# A nanobody against a DUF503 domain-containing protein from Sebaldella

We begin with a nanobody of 113 residues, sitting against the helices and neighbouring loops of a DUF503 domain-containing protein from Sebaldella. Every structure and binding effect we discuss is computed, and none is measured.

Here is the target: MYVSVLKLKMKLPYSESLKDKRMVKNSVRDKIERNYKALVKEIDTQDNKKVLSLGVIYASSAQTNAEQQINKILEYLERNYDYEFYETEKYIEKF

And here is the starting nanobody: QVQLQESGGGLVQPGGSLRLSCAASGTISDDRAMGWYRQAPGKERELVASIISYGRTDYAESVEGRFTISRDNVKNTLYLQMNSLKPEDTAMYYCRDANKGSWGQGTQVTVSS

The predicted pose of the binder on its target:
Amino acid sequence: MYVSVLKLKMKLPYSESLKDKRMVKNSVRDKIERNYKALVKEIDTQDNKKVLSLGVIYASSAQTNAEQQINKILEYLERNYDYEFYETEKYIEKF
Amino acid sequence: QVQLQESGGGLVQPGGSLRLSCAASGTISDDRAMGWYRQAPGKERELVASIISYGRTDYAESVEGRFTISRDNVKNTLYLQMNSLKPEDTAMYYCRDANKGSWGQGTQVTVSS
Repeated sequence: MYVSVLKLKMKLPYSESLKDKRMVKNSVRDKIERNYKALVKEIDTQDNKKVLSLGVIYASSAQTNAEQQINKILEYLERNYDYEFYETEKYIEKF
Repeated sequence: QVQLQESGGGLVQPGGSLRLSCAASGTISDDRAMGWYRQAPGKERELVASIISYGRTDYAESVEGRFTISRDNVKNTLYLQMNSLKPEDTAMYYCRDANKGSWGQGTQVTVSS
């Protein structure tokens, strides 16, 4: 089994509250979980209204599938969300 | 990509109703997260209602049970039905697309005797 992880941060310069950030987080999470079948969690930024740090986790029996899925997810987010993405990290491990 | 235009504000008596509209220049599908915000003079903008993927909605406590967010994918329009209006609902109301970082001009709602 291969597990892939995508870590990224989004700058949310127009976010005026934690509730406003929650709308963006929920949009990203719901889209990714339903359409890419990956788990999405906010990491390390729960108290910061201007930054959304996300971890995305995907598992597959095929290494190529695990790699391609997190690449597709990142491409989707970069094309469909008008925010700056930074500190992007990708990991793949066999279990 | 999507431009948003708010309308439907006005002057109304306490206990009255208004329906706000947010027209989109592109398709607003069921999976696009959108919301209504308001800003009273001297206060910060606050999220009033949101609608996200698969029709899940969320409301500020101050408006729950009185306001209803909805969308019409045929008309590419987001709505806010406001019932039992109170003077504290007086504000400029804005719609927002979660995928975008900009705000529209807003529509003024004034609740007074």

We number straight along each chain, without an antibody numbering scheme. The binder's CDR1 and CDR2 lie along a target helix running from Met23 to Arg34, making salt bridges to the target's Asp30 and Lys31. Its CDR3 hydrogen-bonds to the target's Asn80, Asp82 and Tyr83, while the binder's Tyr37 and Arg96 both reach the target's Asp20. A script chooses the changes, and each trial builds on the running best.

Trial 1. Change glycine 55 to aspartate, in CDR2, and what you get is a predicted improvement in binding. The glycine has no lasting contact, whereas the aspartate forms a salt bridge with the target's Arg34. That pairing is the likely reason, although other contacts shift too: the binder's Ile52 engages the helix, and its Asp31 loses the bridge to the target's Lys31. We carry Asp55 forward.

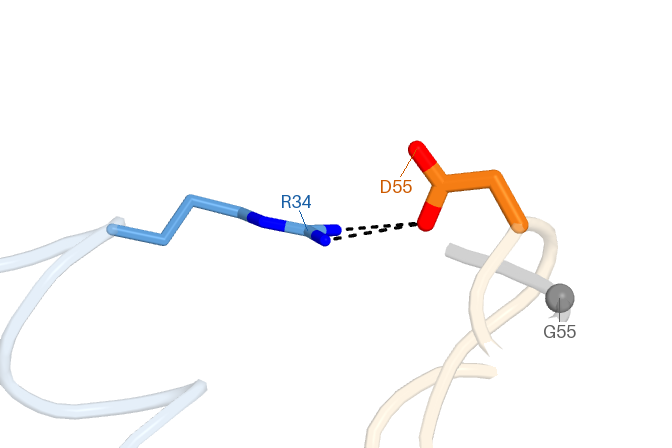
Glycine 55 to aspartate beside the target's Arg34, with the old side chain gray, the new one orange and target residues blue. Each close-up shows one of several predicted models, with close polar atoms joined by dashes; the text follows the consensus of the predictions, so the two can differ.

Trial 2. If we changed aspartate 31 to tyrosine in CDR1 and isoleucine 52 to lysine in CDR2, binding would probably be badly compromised. In the running best, Asp31 rests against the target's Lys31, and Ile52 nestles among the target's Asn26, Ser27 and Asp30. A charged lysine may suit that snug spot poorly, but the variant has no reliable pose, and we cannot separate the two changes.

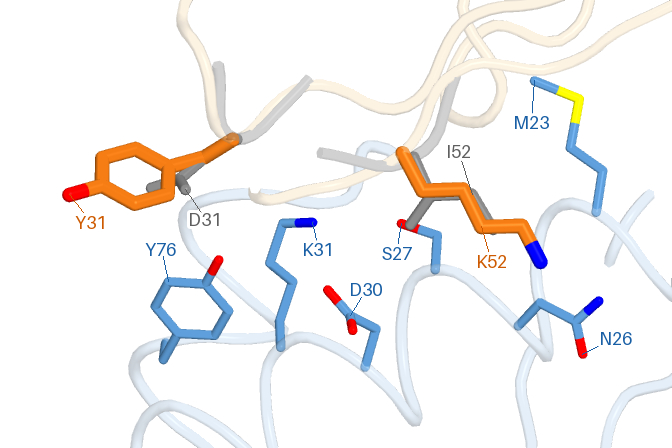
Isoleucine 52 to lysine and aspartate 31 to tyrosine, laid onto the earlier pose near the target's Asn26, Ser27, Asp30 and Lys31.

Trial 3. If methionine 34 to alanine, in CDR1, is tested, it should come out behind the running best. The methionine only grazes the target's Met23, and the variant cannot be placed with confidence, so contacts explain little. This residue usually points into a nanobody's core, and shortening it may weaken the loop's support.

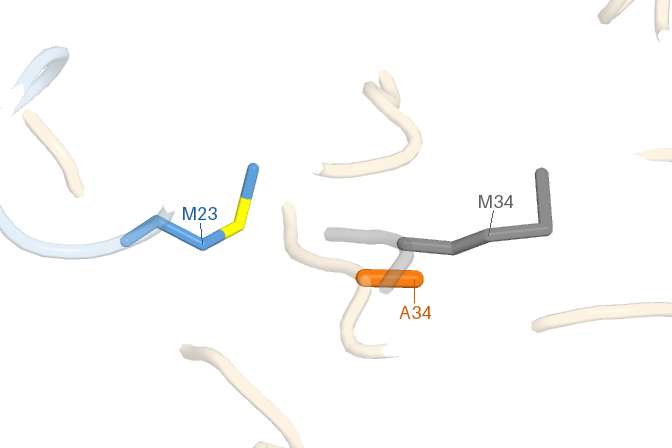
Methionine 34 to alanine, with the target's Met23.

Trial 4. The lysine 100 to histidine variant, in CDR3, is predicted to be a weaker binder than the running best. The lysine forms a salt bridge with the target's Asp82. Histidine is shorter and mostly uncharged, so it is probably a poor substitute, though the variant's pose is too uncertain to confirm this.

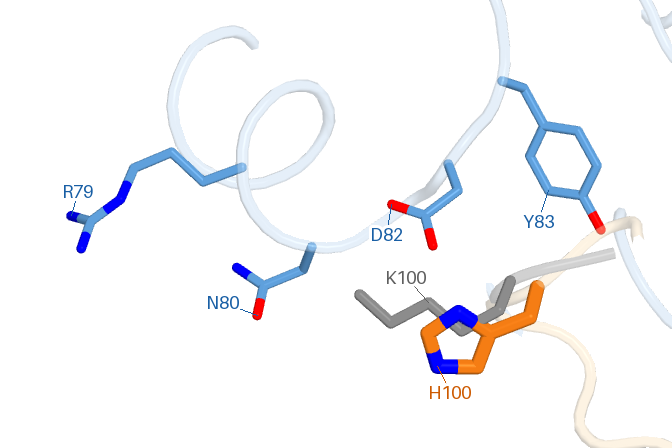
Lysine 100 to histidine near the target's Asn80, Asp82 and Tyr83.

Trial 5. Introduce alanine 98 to phenylalanine, in CDR3, and you get no real shift in computed binding. Both residues touch the target's Met23 and hydrogen-bond through the backbone to its Tyr83. Nearby, the binder's Arg96 takes over from Arg45 in bridging to the target's Asp20. There is apparently room for a ring, but we leave the running best as it is.

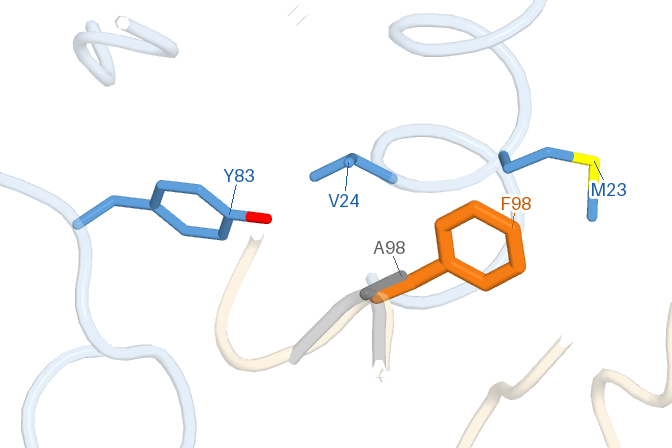
Alanine 98 to phenylalanine beside the target's Met23, Val24 and Tyr83.

Trial 6. If we changed arginine 56 to aspartate in CDR2 and asparagine 99 to methionine in CDR3, binding would probably be about untouched. Position 56 gives up its salt bridge to the target's Asp30. Met99 trades a hydrogen bond to the target's Asn80 for packing against it, and keeps the contacts with the target's Tyr81 and Asp82. A gain may be cancelling a loss, or both changes may be neutral. We keep neither.

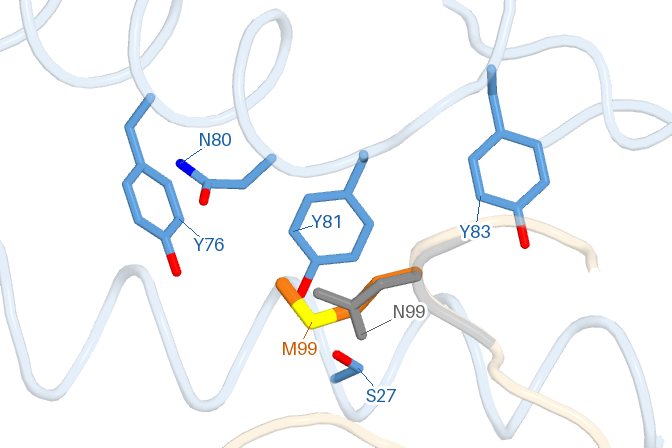
Asparagine 99 to methionine near the target's Tyr76, Asn80 and Tyr81.

Trial 7. If alanine 33 to isoleucine in CDR1 is tested with serine 53 to glycine in CDR2, the pair should come out far behind the running best. Both original residues are small and only brush the target helix, and no trustworthy pose emerges for the variant. Isoleucine could crowd the target's Met23 and Ser27, or glycine could loosen CDR2.

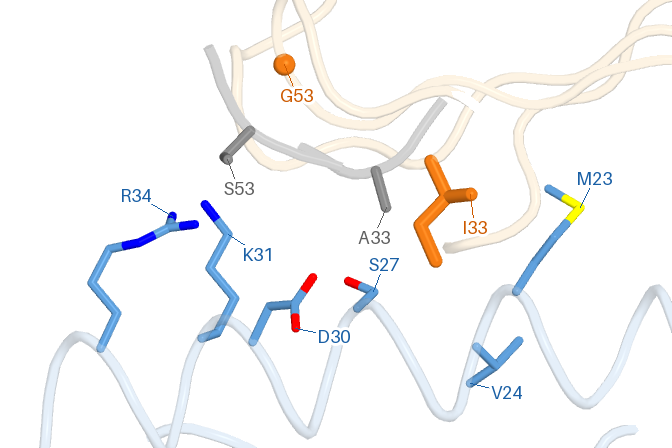
Alanine 33 to isoleucine and serine 53 to glycine along the target's Met23, Ser27, Asp30 and Arg34.

Trial 8. The variant combining alanine 98 to phenylalanine with asparagine 99 to methionine is computed to be a stronger binder than the running best. The backbone hydrogen bonds survive, and larger nonpolar side chains now lie against the target's Met23 and Tyr81. The binder's Leu47 also reaches that Met23, and its Arg96 bridges to the target's Asp20. Since phenylalanine alone makes no difference, the methionine seems to matter, by itself or in partnership. Both go forward.

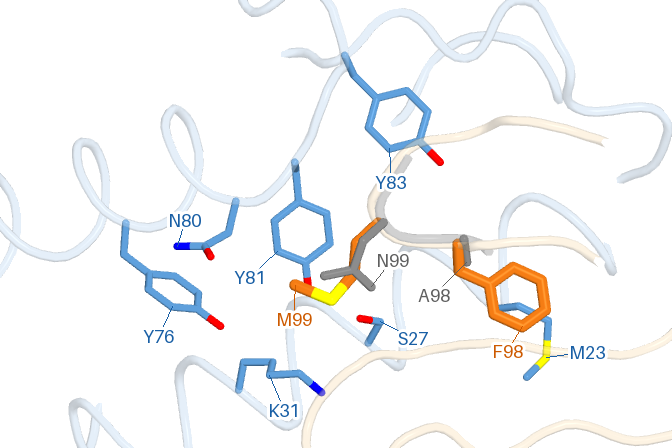
Asparagine 99 to methionine and alanine 98 to phenylalanine, with the target's Met23, Tyr81 and Tyr83.

Trial 9. Introduce tyrosine 54 to methionine in CDR2 and serine 102 to tryptophan in CDR3, and predicted binding improves. The tyrosine only skims the target's Arg34, the serine has no steady partner, and neither replacement finds one. The contacts do not explain this result. We carry both changes forward.

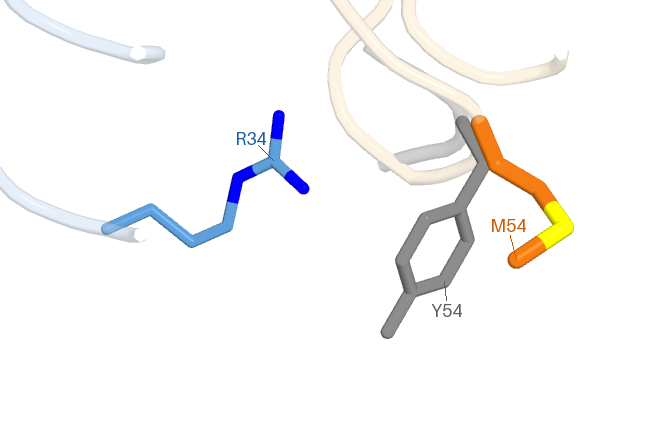
Tyrosine 54 to methionine near the target's Arg34.

Trial 10. If we changed alanine 33 to arginine and arginine 56 to histidine, binding would probably suffer heavily. The variant has no dependable pose. It removes the arginine that pairs with the target's Asp30, yet trial 6 tolerates losing that bridge. Suspicion therefore falls on position 33, beside the target's Ser27, where a larger residue again accompanies a large drop, though never as a lone change.

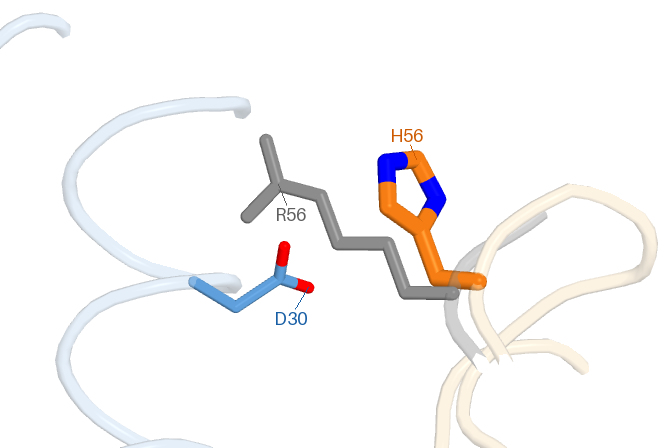
Arginine 56 to histidine, laid onto the earlier pose beside the target's Asp30.

Trial 11. Test aspartate 31 to phenylalanine with methionine 99 to serine, and the pair should land far behind the running best. Both positions keep their backbone hydrogen bonds but stop packing against the target's Lys31, and Ser99 also falls short of the target's Asn80. The binder's Ile52 loses much of its hold on the helix. That lost packing plausibly outweighs the new polar contacts made by the binder's Asp30.

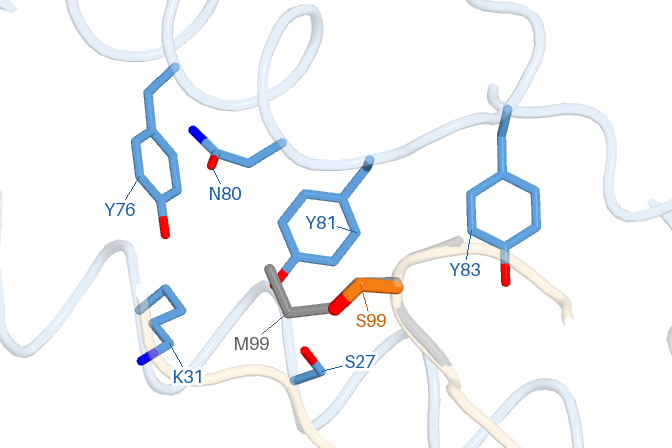
Methionine 99 to serine among the target's Lys31, Asn80 and Tyr81.

Trial 12. The arginine 96 to proline variant, in CDR3, is predicted to be a much weaker binder than the running best. The arginine's salt bridge to the target's Asp20 disappears, and proline makes no lasting contact. The binder's Arg45 picks up that aspartate, apparently without making good the loss. Proline may also distort the base of the loop.

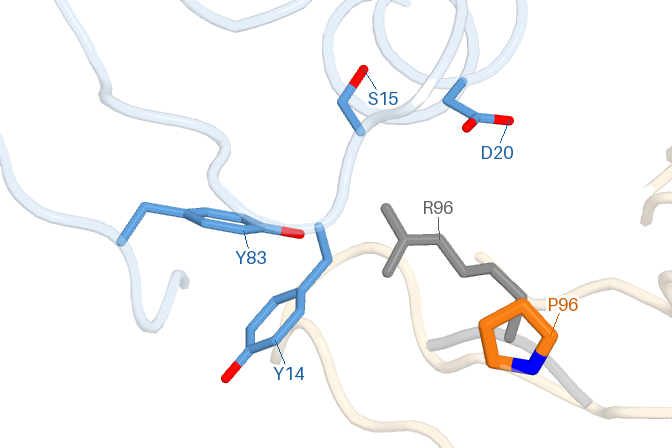
Arginine 96 to proline, with the target's Tyr14, Asp20 and Tyr83.

Trial 13. Introduce aspartate 31 to glutamate, serine 50 to glycine in CDR2 and phenylalanine 98 to tyrosine, and you get an improvement in modelled binding. Glu31 keeps the backbone bond to the target's Lys31, Gly50 remains a marginal contact, and Tyr98 covers the target's Met23 and Val24 as phenylalanine does. The gains appear elsewhere, with the binder's Leu47 reaching the target's Lys19 and its Ile52 reaching the target's Asn26. This suggests closer seating, though no single change can take the credit. All three go forward.

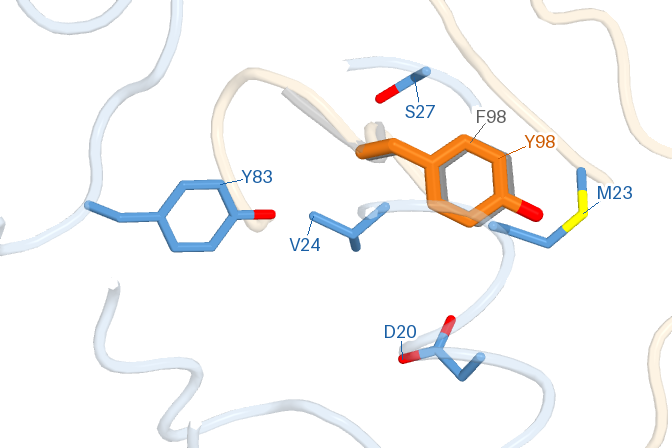
Phenylalanine 98 to tyrosine beside the target's Met23, Val24 and Tyr83.

Trial 14. If we changed arginine 56 to threonine and methionine 99 to proline, binding would probably be severely compromised. Thr56 loses the bridge to the target's Asp30, and the neighbouring Asp55 loses its bridge to the target's Arg34. Pro99 still touches the target's Tyr81 but no longer its Lys31. Weakening both loops together may account for the size of the drop.

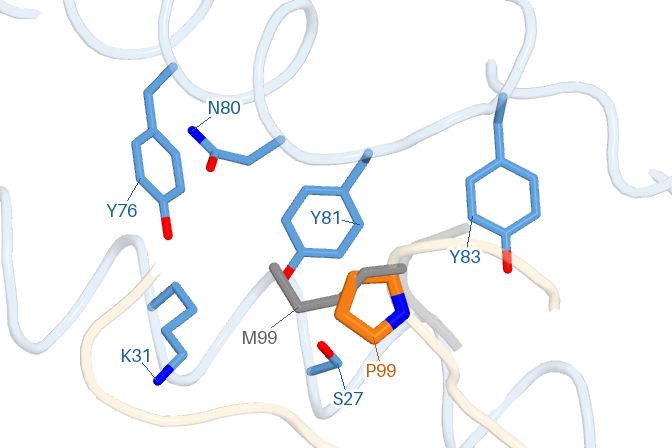
Methionine 99 to proline near the target's Lys31, Asn80 and Tyr81.

Trial 15. If aspartate 97 to histidine, in CDR3, is tested, it should trail the running best. Either residue makes only glancing contact with the target's Tyr83, so the interface offers no explanation. The aspartate may help shape its own loop.

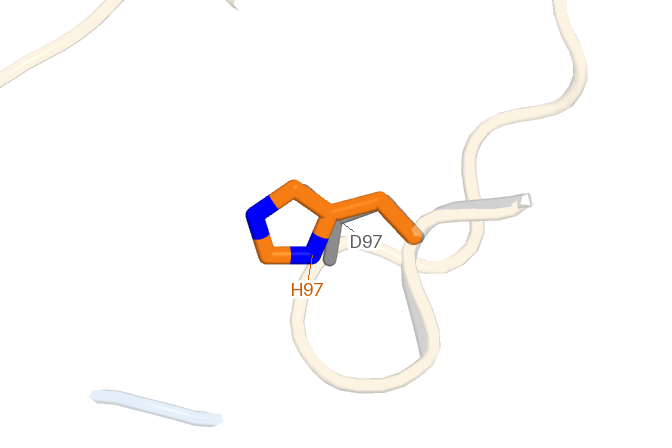
Aspartate 97 to histidine, with no target residue close enough to be drawn.

Trial 16. The variant with aspartate 30 to glutamate in CDR1 and arginine 96 to histidine is expected to bind more weakly than the running best. The binder's Asp30 hydrogen-bonds to the target's Asn35 and Tyr76, while the longer glutamate holds only the tyrosine. His96 loses the bridge to the target's Asp20. Either loss could contribute.

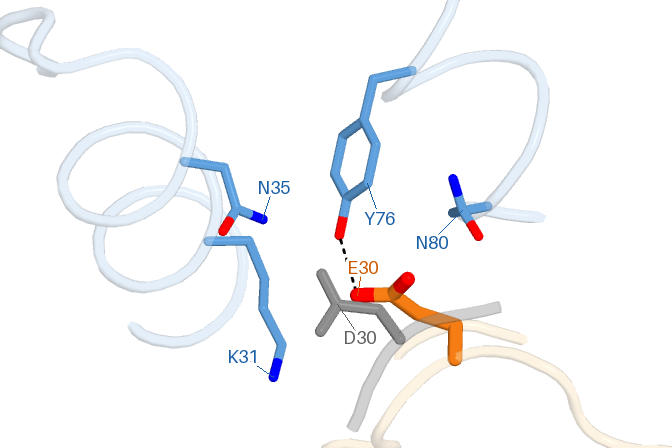
Aspartate 30 to glutamate near the target's Asn35 and Tyr76.

Trial 17. Introduce arginine 96 to lysine and what you get is a decline in predicted binding. Lysine keeps the bridge to the target's Asp20 and even adds a hydrogen bond to the backbone of its Tyr14, while the binder's Arg45 slips off the target's Glu16. Charge alone seems insufficient here; arginine's reach and broad, flat tip may fit better.

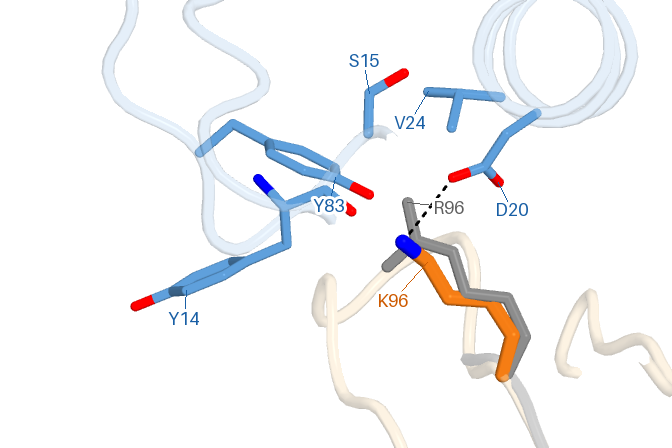
Arginine 96 to lysine, with the target's Tyr14 and Asp20.

Trial 18. If we changed aspartate 58 to valine, in CDR2, binding would probably be much the same. Both side chains sit at the fringe of the target's Met23, presumably too far out for their chemistry to matter. We keep the aspartate.

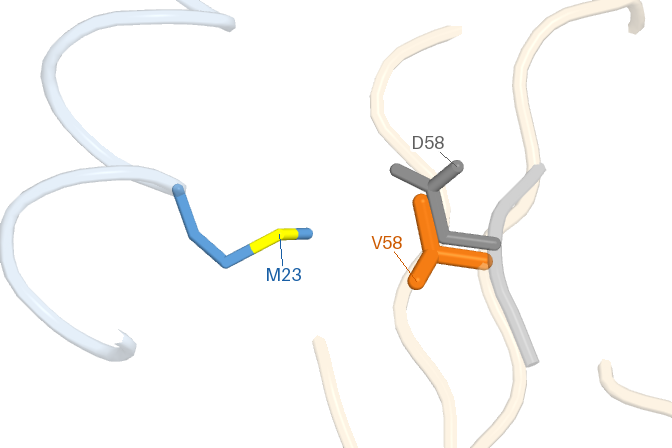
Aspartate 58 to valine near the target's Met23.

Trial 19. Test arginine 56 to isoleucine, tyrosine 98 to alanine and glycine 101 to leucine together, and they should come out far behind the running best. Leu101, in CDR3, gains contact with the target's Tyr14, Asp82 and Tyr83, but Ala98 no longer reaches its Val24. The salt bridges to the target's Asp20, Asp30 and Arg34 all go, which probably outweighs the added packing.

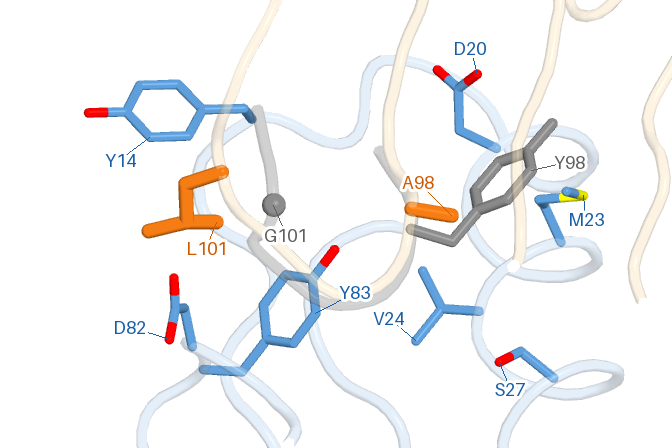
Tyrosine 98 to alanine and glycine 101 to leucine among the target's Tyr14, Met23, Val24, Asp82 and Tyr83.

The best design overall is the one from trial 13, carrying Glu31, Gly50, Met54, Asp55, Tyr98, Met99 and Trp102. It has a confidently modelled interface and is predicted to bind far better than the starting nanobody.

Here is its sequence: QVQLQESGGGLVQPGGSLRLSCAASGTISDERAMGWYRQAPGKERELVAGIISMDRTDYAESVEGRFTISRDNVKNTLYLQMNSLKPEDTAMYYCRDYMKGWWGQGTQVTVSS

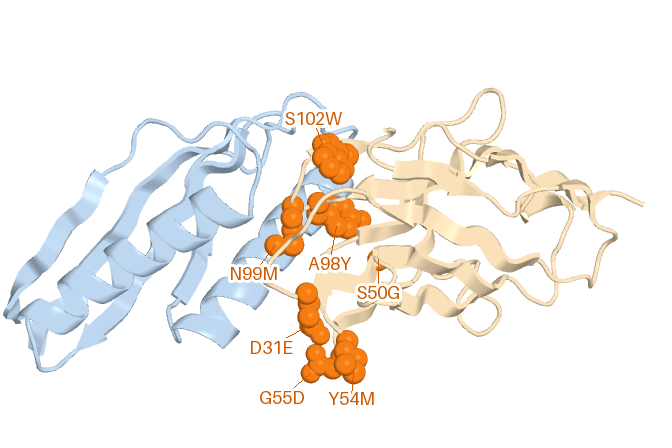
The final complex, with the target pale blue, the binder pale orange and the side chains that differ from the start as orange spheres.

So what does this target want? The predictions favor matching charges at both ends of its helical face: aspartate at binder position 55 for the target's Arg34, and arginine specifically at 96 for its Asp20. The binder's Arg56 pairs with the target's Asp30, though that bridge looks less essential.

Between those anchors, they favor nonpolar packing. The binder's Leu47, Ile52 and an aromatic ring at 98 gather around the target's Met23, while Met99 spans the target's Lys31 and Tyr81. Backbone hydrogen bonds hold CDR3 to the target's Asp82 and Tyr83, and the binder's Asp30 bonds to the target's Asn35 and Tyr76.

In the binder, the predictions argue against replacing Arg96, shrinking Met34, or putting histidine at 97 or 100. More tentatively, because these changes come only in combinations, they argue against bulk at 33, an aromatic ring at 31, lysine at 52, and serine or proline at 99.